# Interface mutations in a minibinder against an Oceanospirillaceae thioesterase

The binder covers an exposed strand edge, a largely hydrophobic patch of helices and the neighbouring loops on a thioesterase from Oceanospirillaceae. This 92-residue minibinder pairs a strand with that edge and lays its helices over the surrounding surface.

Target sequence: MSENLTVKAGRFVSVLPHCRLLNMSVDHAEGQSVIMRLPYSEAIIGNPENGVIAGGSITTLMDTACGTAAFVGLPGNELCPTLDLRVDYFKSAQPGKDLVAKADIIRITNSVVFTRAEVYQEHGDEKDVVATCAGNFMRIGMQINGRPV

Starting binder: GKKREKNLLKLIKNNGGANDKYKKAVKNGDKPVRVKLKYPVFFYSLLELPYDDDYDDDDDEFYKDMKKAAKAIYDKVDDKDVKKLFEKKFKS

Folding the sequences together gives this model.
């Protein structure tokens, strides 16, 4: 019986301290892909004079989305902490709008999960990509026996 | 509590200098700015979870398994500064 991966990802994200603090949520999870959302709030403002979002918040969203993709995309509920993350920032995110991350597993090896993500904002039916990343996640070889759902 | 929350917000916003690099990208417009991070916020949140003072869901098997996983992560980390930071939390 297949699990509802969106519910599984949501439960996983809901127990993470930074996700609780920033109100990060999961829009969708399927296969080896996750879509996460970070709402605009004062907690993520980098420049209070103009409301420009702190880059560290964008990075944290991509990092979390990739880690969540690794968790739901591997068989057996394996938790994979981040080893490293390479981020390219393209442009300023528009204040007052949600940030959305789509993360994908690219390759699974015995010791590492290789991922990629992009962060964008939605303008009608178009995406405005503000950053991308490549992330490498450590496999710890331990399964989470409890069911997140 | 509030002290841990403030520290976490500071970590998120600064995230290894990412905020300064992002400000540069905003100014330059046509040149992406690259940041390389080791052990970003997701890593630290996994290690912080099992012993968060505000966390009181001890009966949940999922949280219990997350605590075991956090210990396993700590045991595998080879970085001495990270080991020292979490040493008191995970000592036997």
């Amino acid at each position: 019986m297949s699990e509802n991966l969106t519910v599984k990802a949501g439960r996983f994200v809901s127990v993470l301290p930074h996700c609780r603090l920033l109100n990060m949520s999961v829009d969708h999870a399927e296969g080896q892909s996750v879509i996460m959302r970070l709402p605009y709030s004062e907690a993520i403002i980098g420049n209070p004079e103009n409301g420009v979002i702190a880059g560290g918040s964008i990075t944290t969203l991509m990092d979390t989305a990739c880690g969540t993709a690794a968790f739901v995309g591997l068989p057996g509920n394996e938790l994979c902490p981040t080893l490293d993350l390479r981020v390219d920032y393209f442009k300023s995110a528009q204040p007052g709008k949600d940030l959305v991350a789509k993360a994908d597993i690219i390759r699974i090896t015995n010791s590492v999960v290789f991922t990629r993500a992009e962060v964008y904002q939605e303008h009608g039916d178009e995406k405005d990509v503000v950053a991308t990343c490549a992330g490498n996640f450590m496999r710890i070889g331990m399964q989470i026996n409890g069911r997140p759902v | 509590g509030k002290k841990r929350e403030k520290n976490l917000l500071k970590l998120i916003k600064n995230n290894g200098g990412a905020n300064d690099k992002y400000k540069k990208a905003v100014k330059n417009g046509d040149k992406p700015v690259r940041v390389k991070l080791k052990y970003p916020v997701f890593f630290y949140s996994l290690l912080e979870l099992p012993y968060d003072d505000d966390y009181d869901d001890d009966d949940d098997e999922f949280y219990k398994d997350m605590k075991k996983a956090a210990k396993a992560i700590y045991d595998k980390v080879d970085d001495k500064d990270v080991k020292k930071l979490f040493e008191k939390k995970f000592k036997s």

All structures, and the direction of every change in binding, come from computation and have not been checked by experiment. Each variant carries binder mutations made on the template, meaning the best design so far, and is compared with it.

## 1. L8F

Binder Leu8, in helix 1, rests against target Pro17, His18 and Leu21. The variant scores level with the template and is not kept. Phenylalanine retains Pro17 and Leu21 but leaves His18, so the larger ring appears to add nothing.

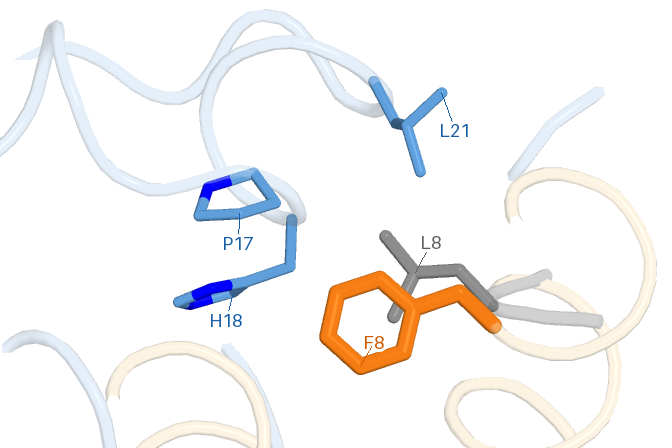
L8F beside target Pro17, His18 and Leu21, with the old side chain gray, the new one orange and target residues blue. Throughout, dashed lines are the polar contacts of just the one model drawn; only those that persist from model to model count as bonds in the text.

## 2. L37H/V41Y/F42V

Binder Leu37 pairs with target Leu85 along the strand. In helix 3, Val41 touches target His18 and Thr60, while Phe42 fills a pocket that includes Phe12, Leu16 and Phe137. The modelled interface deteriorates. His37 keeps the pairing, but Tyr41 has no stable contact and Val42 reaches only Thr60 and Asp63. Lost helix 3 packing is a plausible cause.

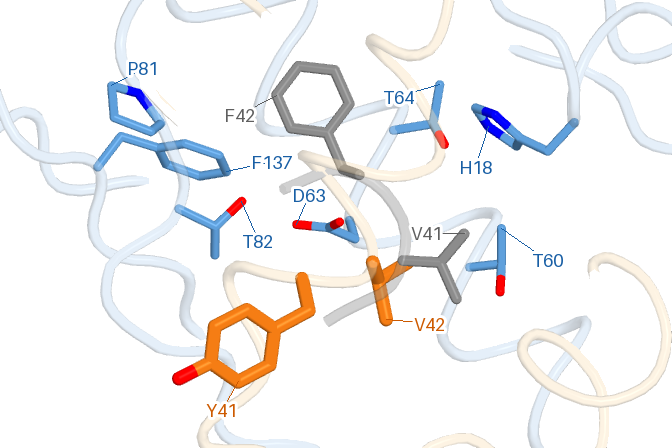
F42V and V41Y near target His18, Thr60, Asp63 and Phe137.

## 3. L8I/L9D/I12S

In helix 1, Leu8 and Leu9 share target Leu21, and Ile12 meets target Leu22 and Ser57. By the model, this variant is less likely to bind. Ile8 moves to target Ala54, Asp9 disengages and Ser12 only grazes Gly56, suggesting that the helix shifts as its face becomes more polar.

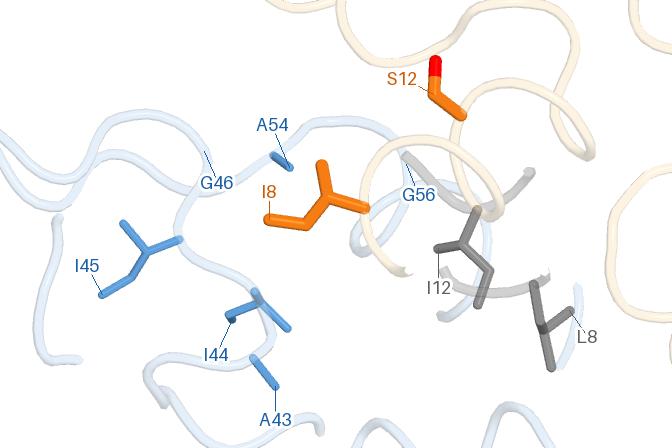
L8I and I12S near target Ala54 and Gly56, with the old binder laid onto the new pose.

## 4. L46E

Leu46, in binder helix 3, sits among target Phe12, Leu79 and Pro81. The mutation is expected to reduce affinity sharply. No reliable bound arrangement emerges, probably because burying a carboxylate among nonpolar side chains is costly.

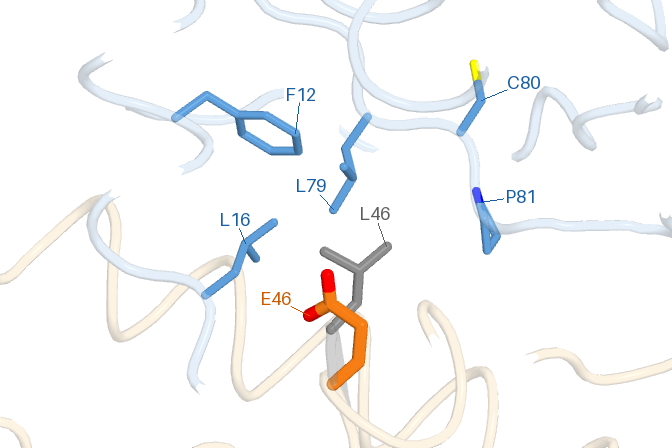
L46E with target Phe12, Leu79 and Pro81.

## 5. N15L/V41M/Y55F

Binder loop residue Asn15 hydrogen-bonds to target Gly56 and Thr60, Val41 contacts His18 and Thr60, and Tyr55 brushes Arg20. Predicted binding is essentially unchanged, and the template stays. Leu15 loses the hydrogen bonds, flexible Met41 keeps both partners and Phe55 meets target Val15. The effects may be small or may cancel.

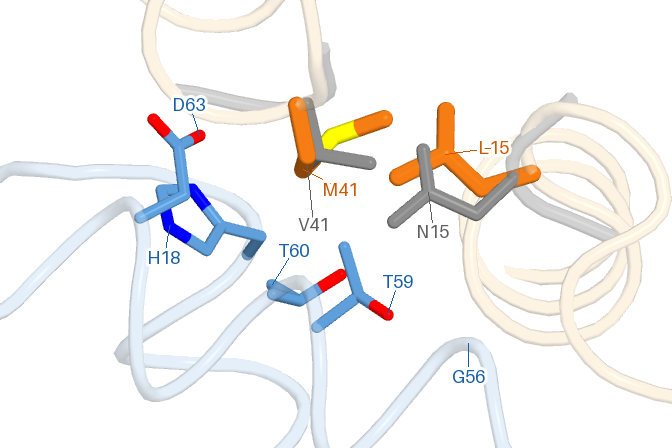
V41M and N15L near target His18, Gly56 and Thr60.

## 6. E48L

Glu48, in binder helix 3, has no lasting contact with the target. The variant scores far above the template and replaces it. Leu48 lies against target Pro17, and binder Asp52 gains contact with that proline and a salt bridge to target Arg20. A nonpolar side chain probably covers the proline ring better, letting the nearby loop settle.

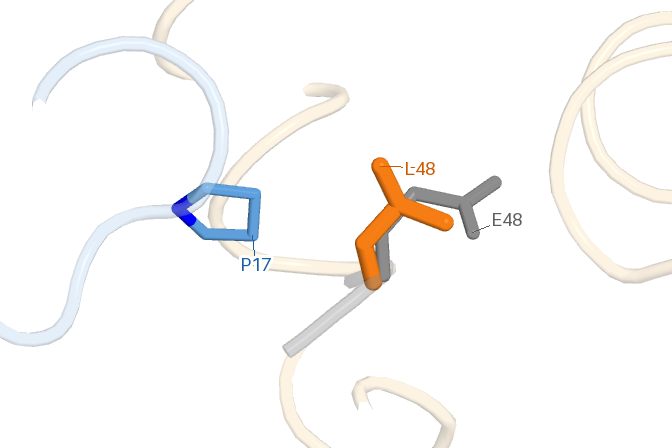
E48L beside target Pro17.

## 7. V26F/V41I/Y55D

Val26, in helix 2, touches target Ser92, Val41 meets His18 and Thr60, and loop residue Tyr55 now covers target Val15 and Arg20. The modelled interface deteriorates markedly. Phe26 spreads over target Tyr89 to Ser92 and Ile41 keeps valine's partners, but Asp55 detaches. Either the lost tyrosine packing or crowding by the larger residues could be responsible.

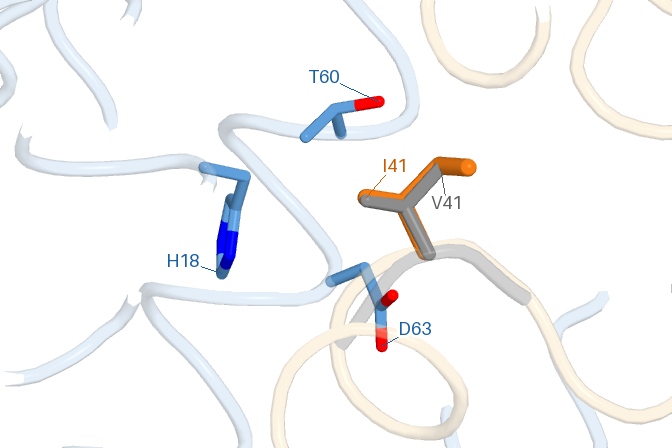
V41I with target His18, Thr60 and Asp63.

## 8. L37I

Binder Leu37 makes a backbone hydrogen bond with target Leu85. With isoleucine, the design scores below the template. That bond persists and other binder residues gain contacts, so the contacts do not explain the decline.

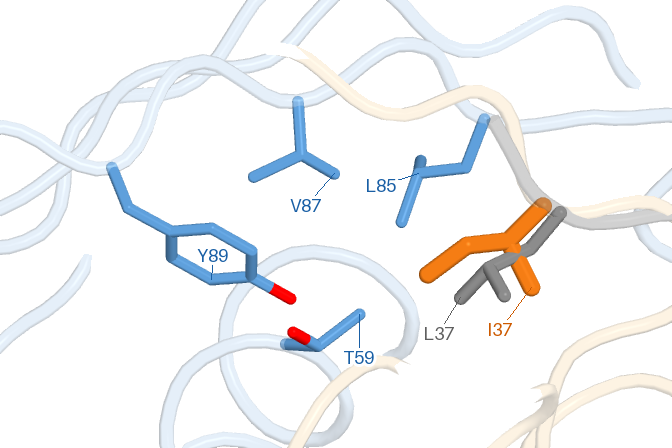
L37I among target Thr59, Leu85, Val87 and Tyr89.

## 9. K36A/S45V/D59Y

Strand residue Lys36 lies against target Arg86, Ser45 in helix 3 hydrogen-bonds to target His18, and loop residue Asp59 has no regular partner. The model rates this variant much less likely to bind and cannot place it with confidence. Removal of the serine hydroxyl is a plausible cause, though it is not isolated.

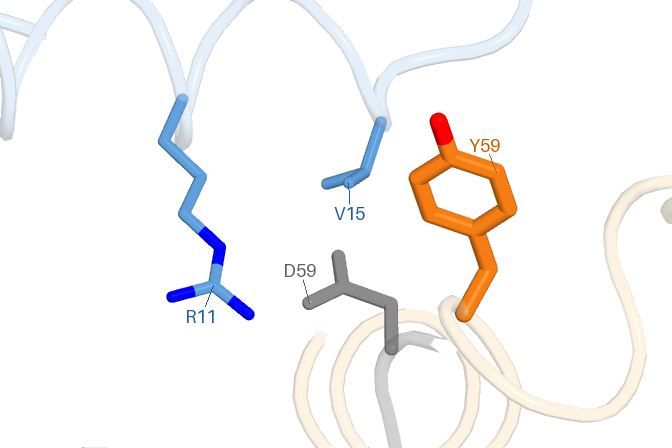
D59Y near target Arg11 and Val15, with the variant laid onto the earlier design's pose.

## 10. A25L/K36D/L37I

Ala25, in helix 2, scarcely reaches target Tyr89, while Lys36 adjoins target Arg86 and Leu37 pairs with Leu85. The modelled interface improves, and all three mutations enter the template. Leu25 covers target Tyr89 to Ser92, Asp36 forms a salt bridge with Arg86, and Ile37 adds Thr59. Since L37I alone is unfavorable, the gain probably comes from the leucine's reach, the complementary charge, or both.

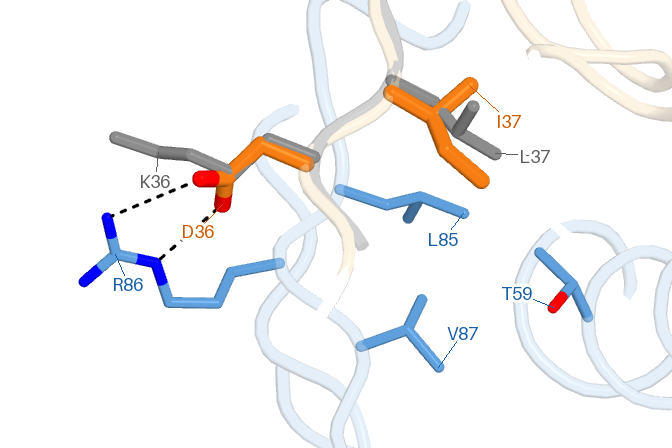
L37I and K36D beside target Thr59, Leu85 and Arg86.

## 11. D30N/D36E/K89E

Binder loop residue Asp30 hydrogen-bonds to target Ser92, Asp36 pairs with Arg86, and Lys89 in helix 5 makes no steady contact. Expected affinity holds about level, leaving the template in place. Asn30 and Glu36 preserve those interactions and Glu89 stays free, which may explain the tolerance.

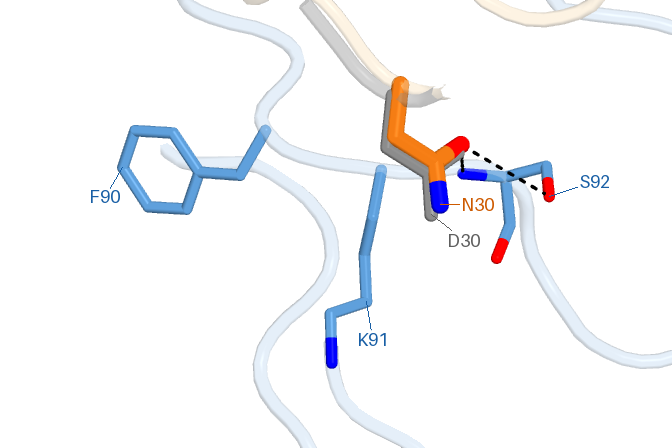
D30N with target Phe90, Lys91 and Ser92.

## 12. N15L/N19D/S45N

Binder Asn15 hydrogen-bonds to target Gly56 and Thr60, Asn19 in helix 2 to Gly55, and Ser45 to His18. The variant scores far below the template. Leu15 keeps only Thr59, Asp19 retains its contacts, and Asn45 still bonds to His18 while adding Pro17. N15L is tolerated in variant 5, so strain from the larger residue at 45 is possible, although the contacts do not show it.

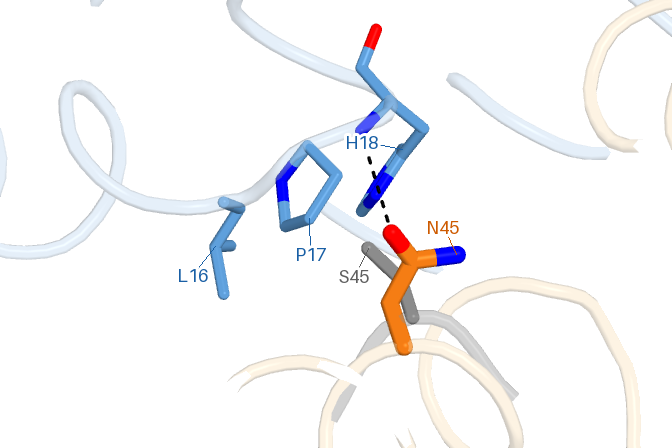
S45N beside target Leu16, Pro17 and His18.

## 13. N19F/L25A/D30G

Binder Asn19 bonds to the backbone of target Gly55, Leu25 spans Tyr89 to Ser92, and Asp30 engages Lys91 and Ser92. Together the mutations are expected to reduce affinity. Phe19 touches target Ala54 without a hydrogen bond, Ala25 loses contact and Gly30 merely skims Phe90. Any of these losses could loosen helix 2.

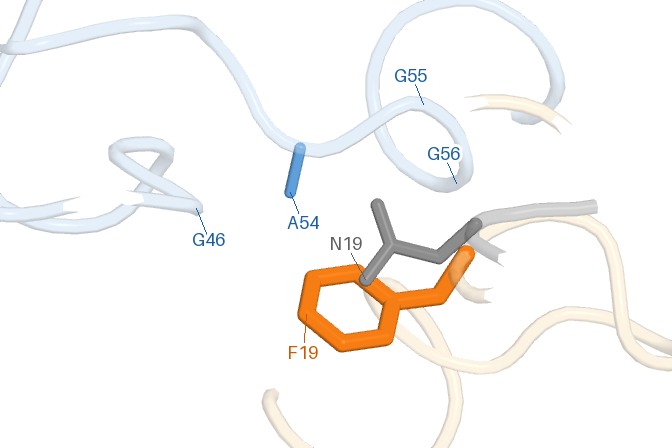
N19F near target Ala54, Gly55 and Gly56.

## 14. N15V/N19D/A69Q

Binder Asn15 and Asn19 bond to target Gly56 and Gly55, respectively, and Ala69 in helix 4 touches target Leu79 and Ile144. This variant is more likely to bind, by the model, and becomes the template. Gln69 hydrogen-bonds to the backbone of target Asn77 and Leu79, binder Val15 keeps Thr59, and Asp19 keeps its partners. The glutamine's reach may supply the gain, but no variant tests it alone.

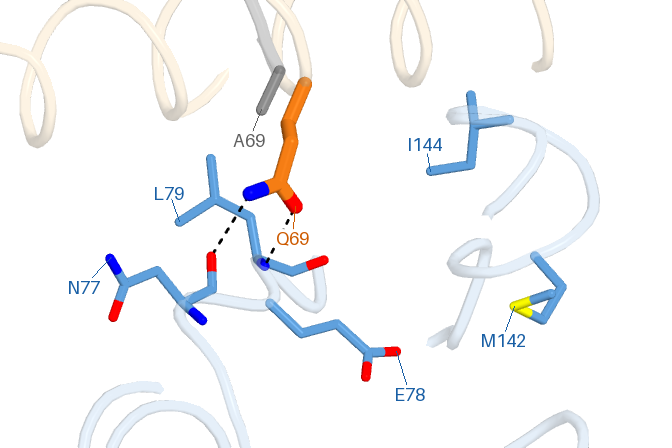
A69Q with target Asn77, Glu78 and Leu79.

## 15. V41Y

Binder Val41 fits against target His18 and Thr60, with its backbone bonded to Asp63. The modelled interface deteriorates severely. Tyr41 holds none of these contacts, and helices 1 and 2 lose some of theirs. The rigid ring is probably too bulky for this site.

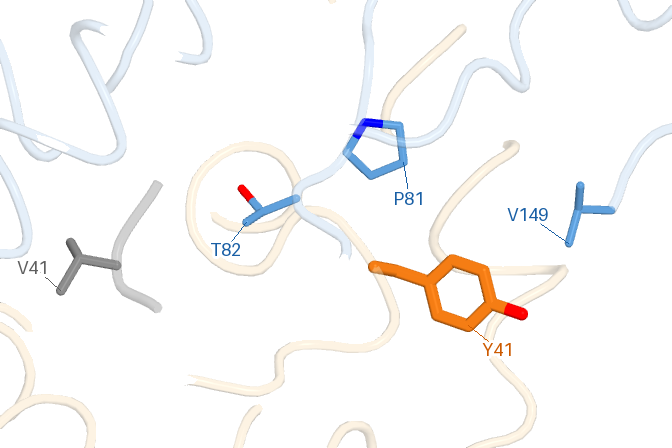
V41Y near target Pro81, Thr82 and Val149, with the old binder laid onto the new pose.

## 16. D36R/L46I/K64N

Binder Asp36 pairs with target Arg86, Leu46 contacts Phe12, Leu79 and Pro81, and Lys64 in helix 4 has no stable partner. The variant scores alongside the template and is not adopted. Arg36 finds an alternative salt bridge to target Asp84, Ile46 retains Leu79 and Pro81, and Asn64 remains free. Position 36 apparently accepts either charge.

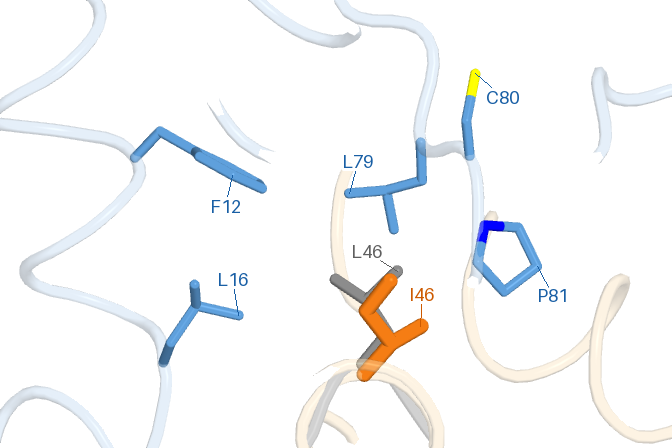
L46I among target Phe12, Leu79 and Pro81.

## 17. L25A/D36E/V41I

Binder Leu25 covers target Tyr89 to Lys91, Asp36 bridges to Arg86, and Val41 meets His18, Thr60 and Asp63. Predicted affinity falls. Ala25 keeps only Tyr89, Glu36 preserves the bridge, and Ile41 loses the backbone bond to Asp63. As D36E is tolerated in variant 11, the other two mutations are likelier causes.

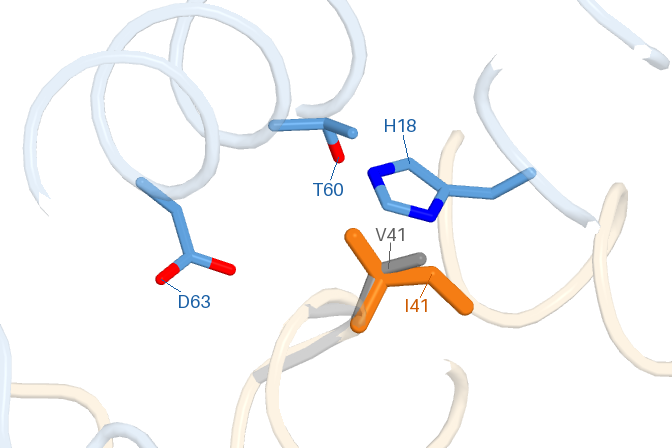
V41I beside target His18, Thr60 and Asp63.

## 18. I12S

Binder Ile12 touches target Leu22 and Thr60 and shares a backbone hydrogen bond with Ser57. The modelled interface neither improves nor deteriorates, so the template stands. Ser12 leaves Leu22 but keeps the Ser57 bond and adds a backbone bond to Thr60, which may compensate.

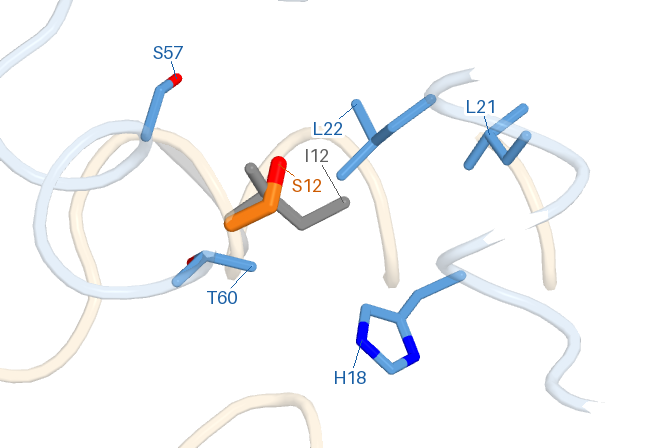
I12S near target Leu22, Ser57 and Thr60.

## Final design and interface preferences

The best design is variant 14, which carries N15V/N19D/A25L/K36D/L37I/E48L/A69Q relative to the start. It scores far above the starting binder, and its interface is predicted with confidence.

Final binder: GKKREKNLLKLIKNVGGADDKYKKLVKNGDKPVRVDIKYPVFFYSLLLLPYDDDYDDDDDEFYKDMKKQAKAIYDKVDDKDVKKLFEKKFKS

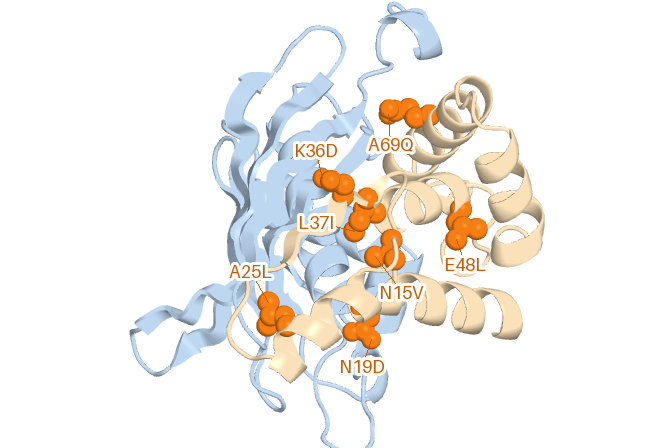
The final complex, with the target pale blue, the binder pale orange and side chains that differ from the start as orange spheres.

The predictions favor a hydrophobic face on binder helix 3. The clearest evidence supports leucine at 48 against target Pro17, an aliphatic residue at 46 against Leu79 and Pro81, and valine at 41, where methionine also seems tolerated. Combined mutations suggest keeping binder Phe42 in its pocket and a small serine at 45 beside target His18.

Around this core, the favored design pairs binder residues 33 to 39 with the target strand and offers a salt-bridging residue at 36. With less certainty, the predictions support leucine at 25 over target Tyr89 and glutamine at 69 reaching the target's loop backbone. They disfavor glutamate at 46 or 48, a bulky ring at 41, L37I on its own, and combinations that shrink position 25 or make the contact face of helix 1 broadly polar.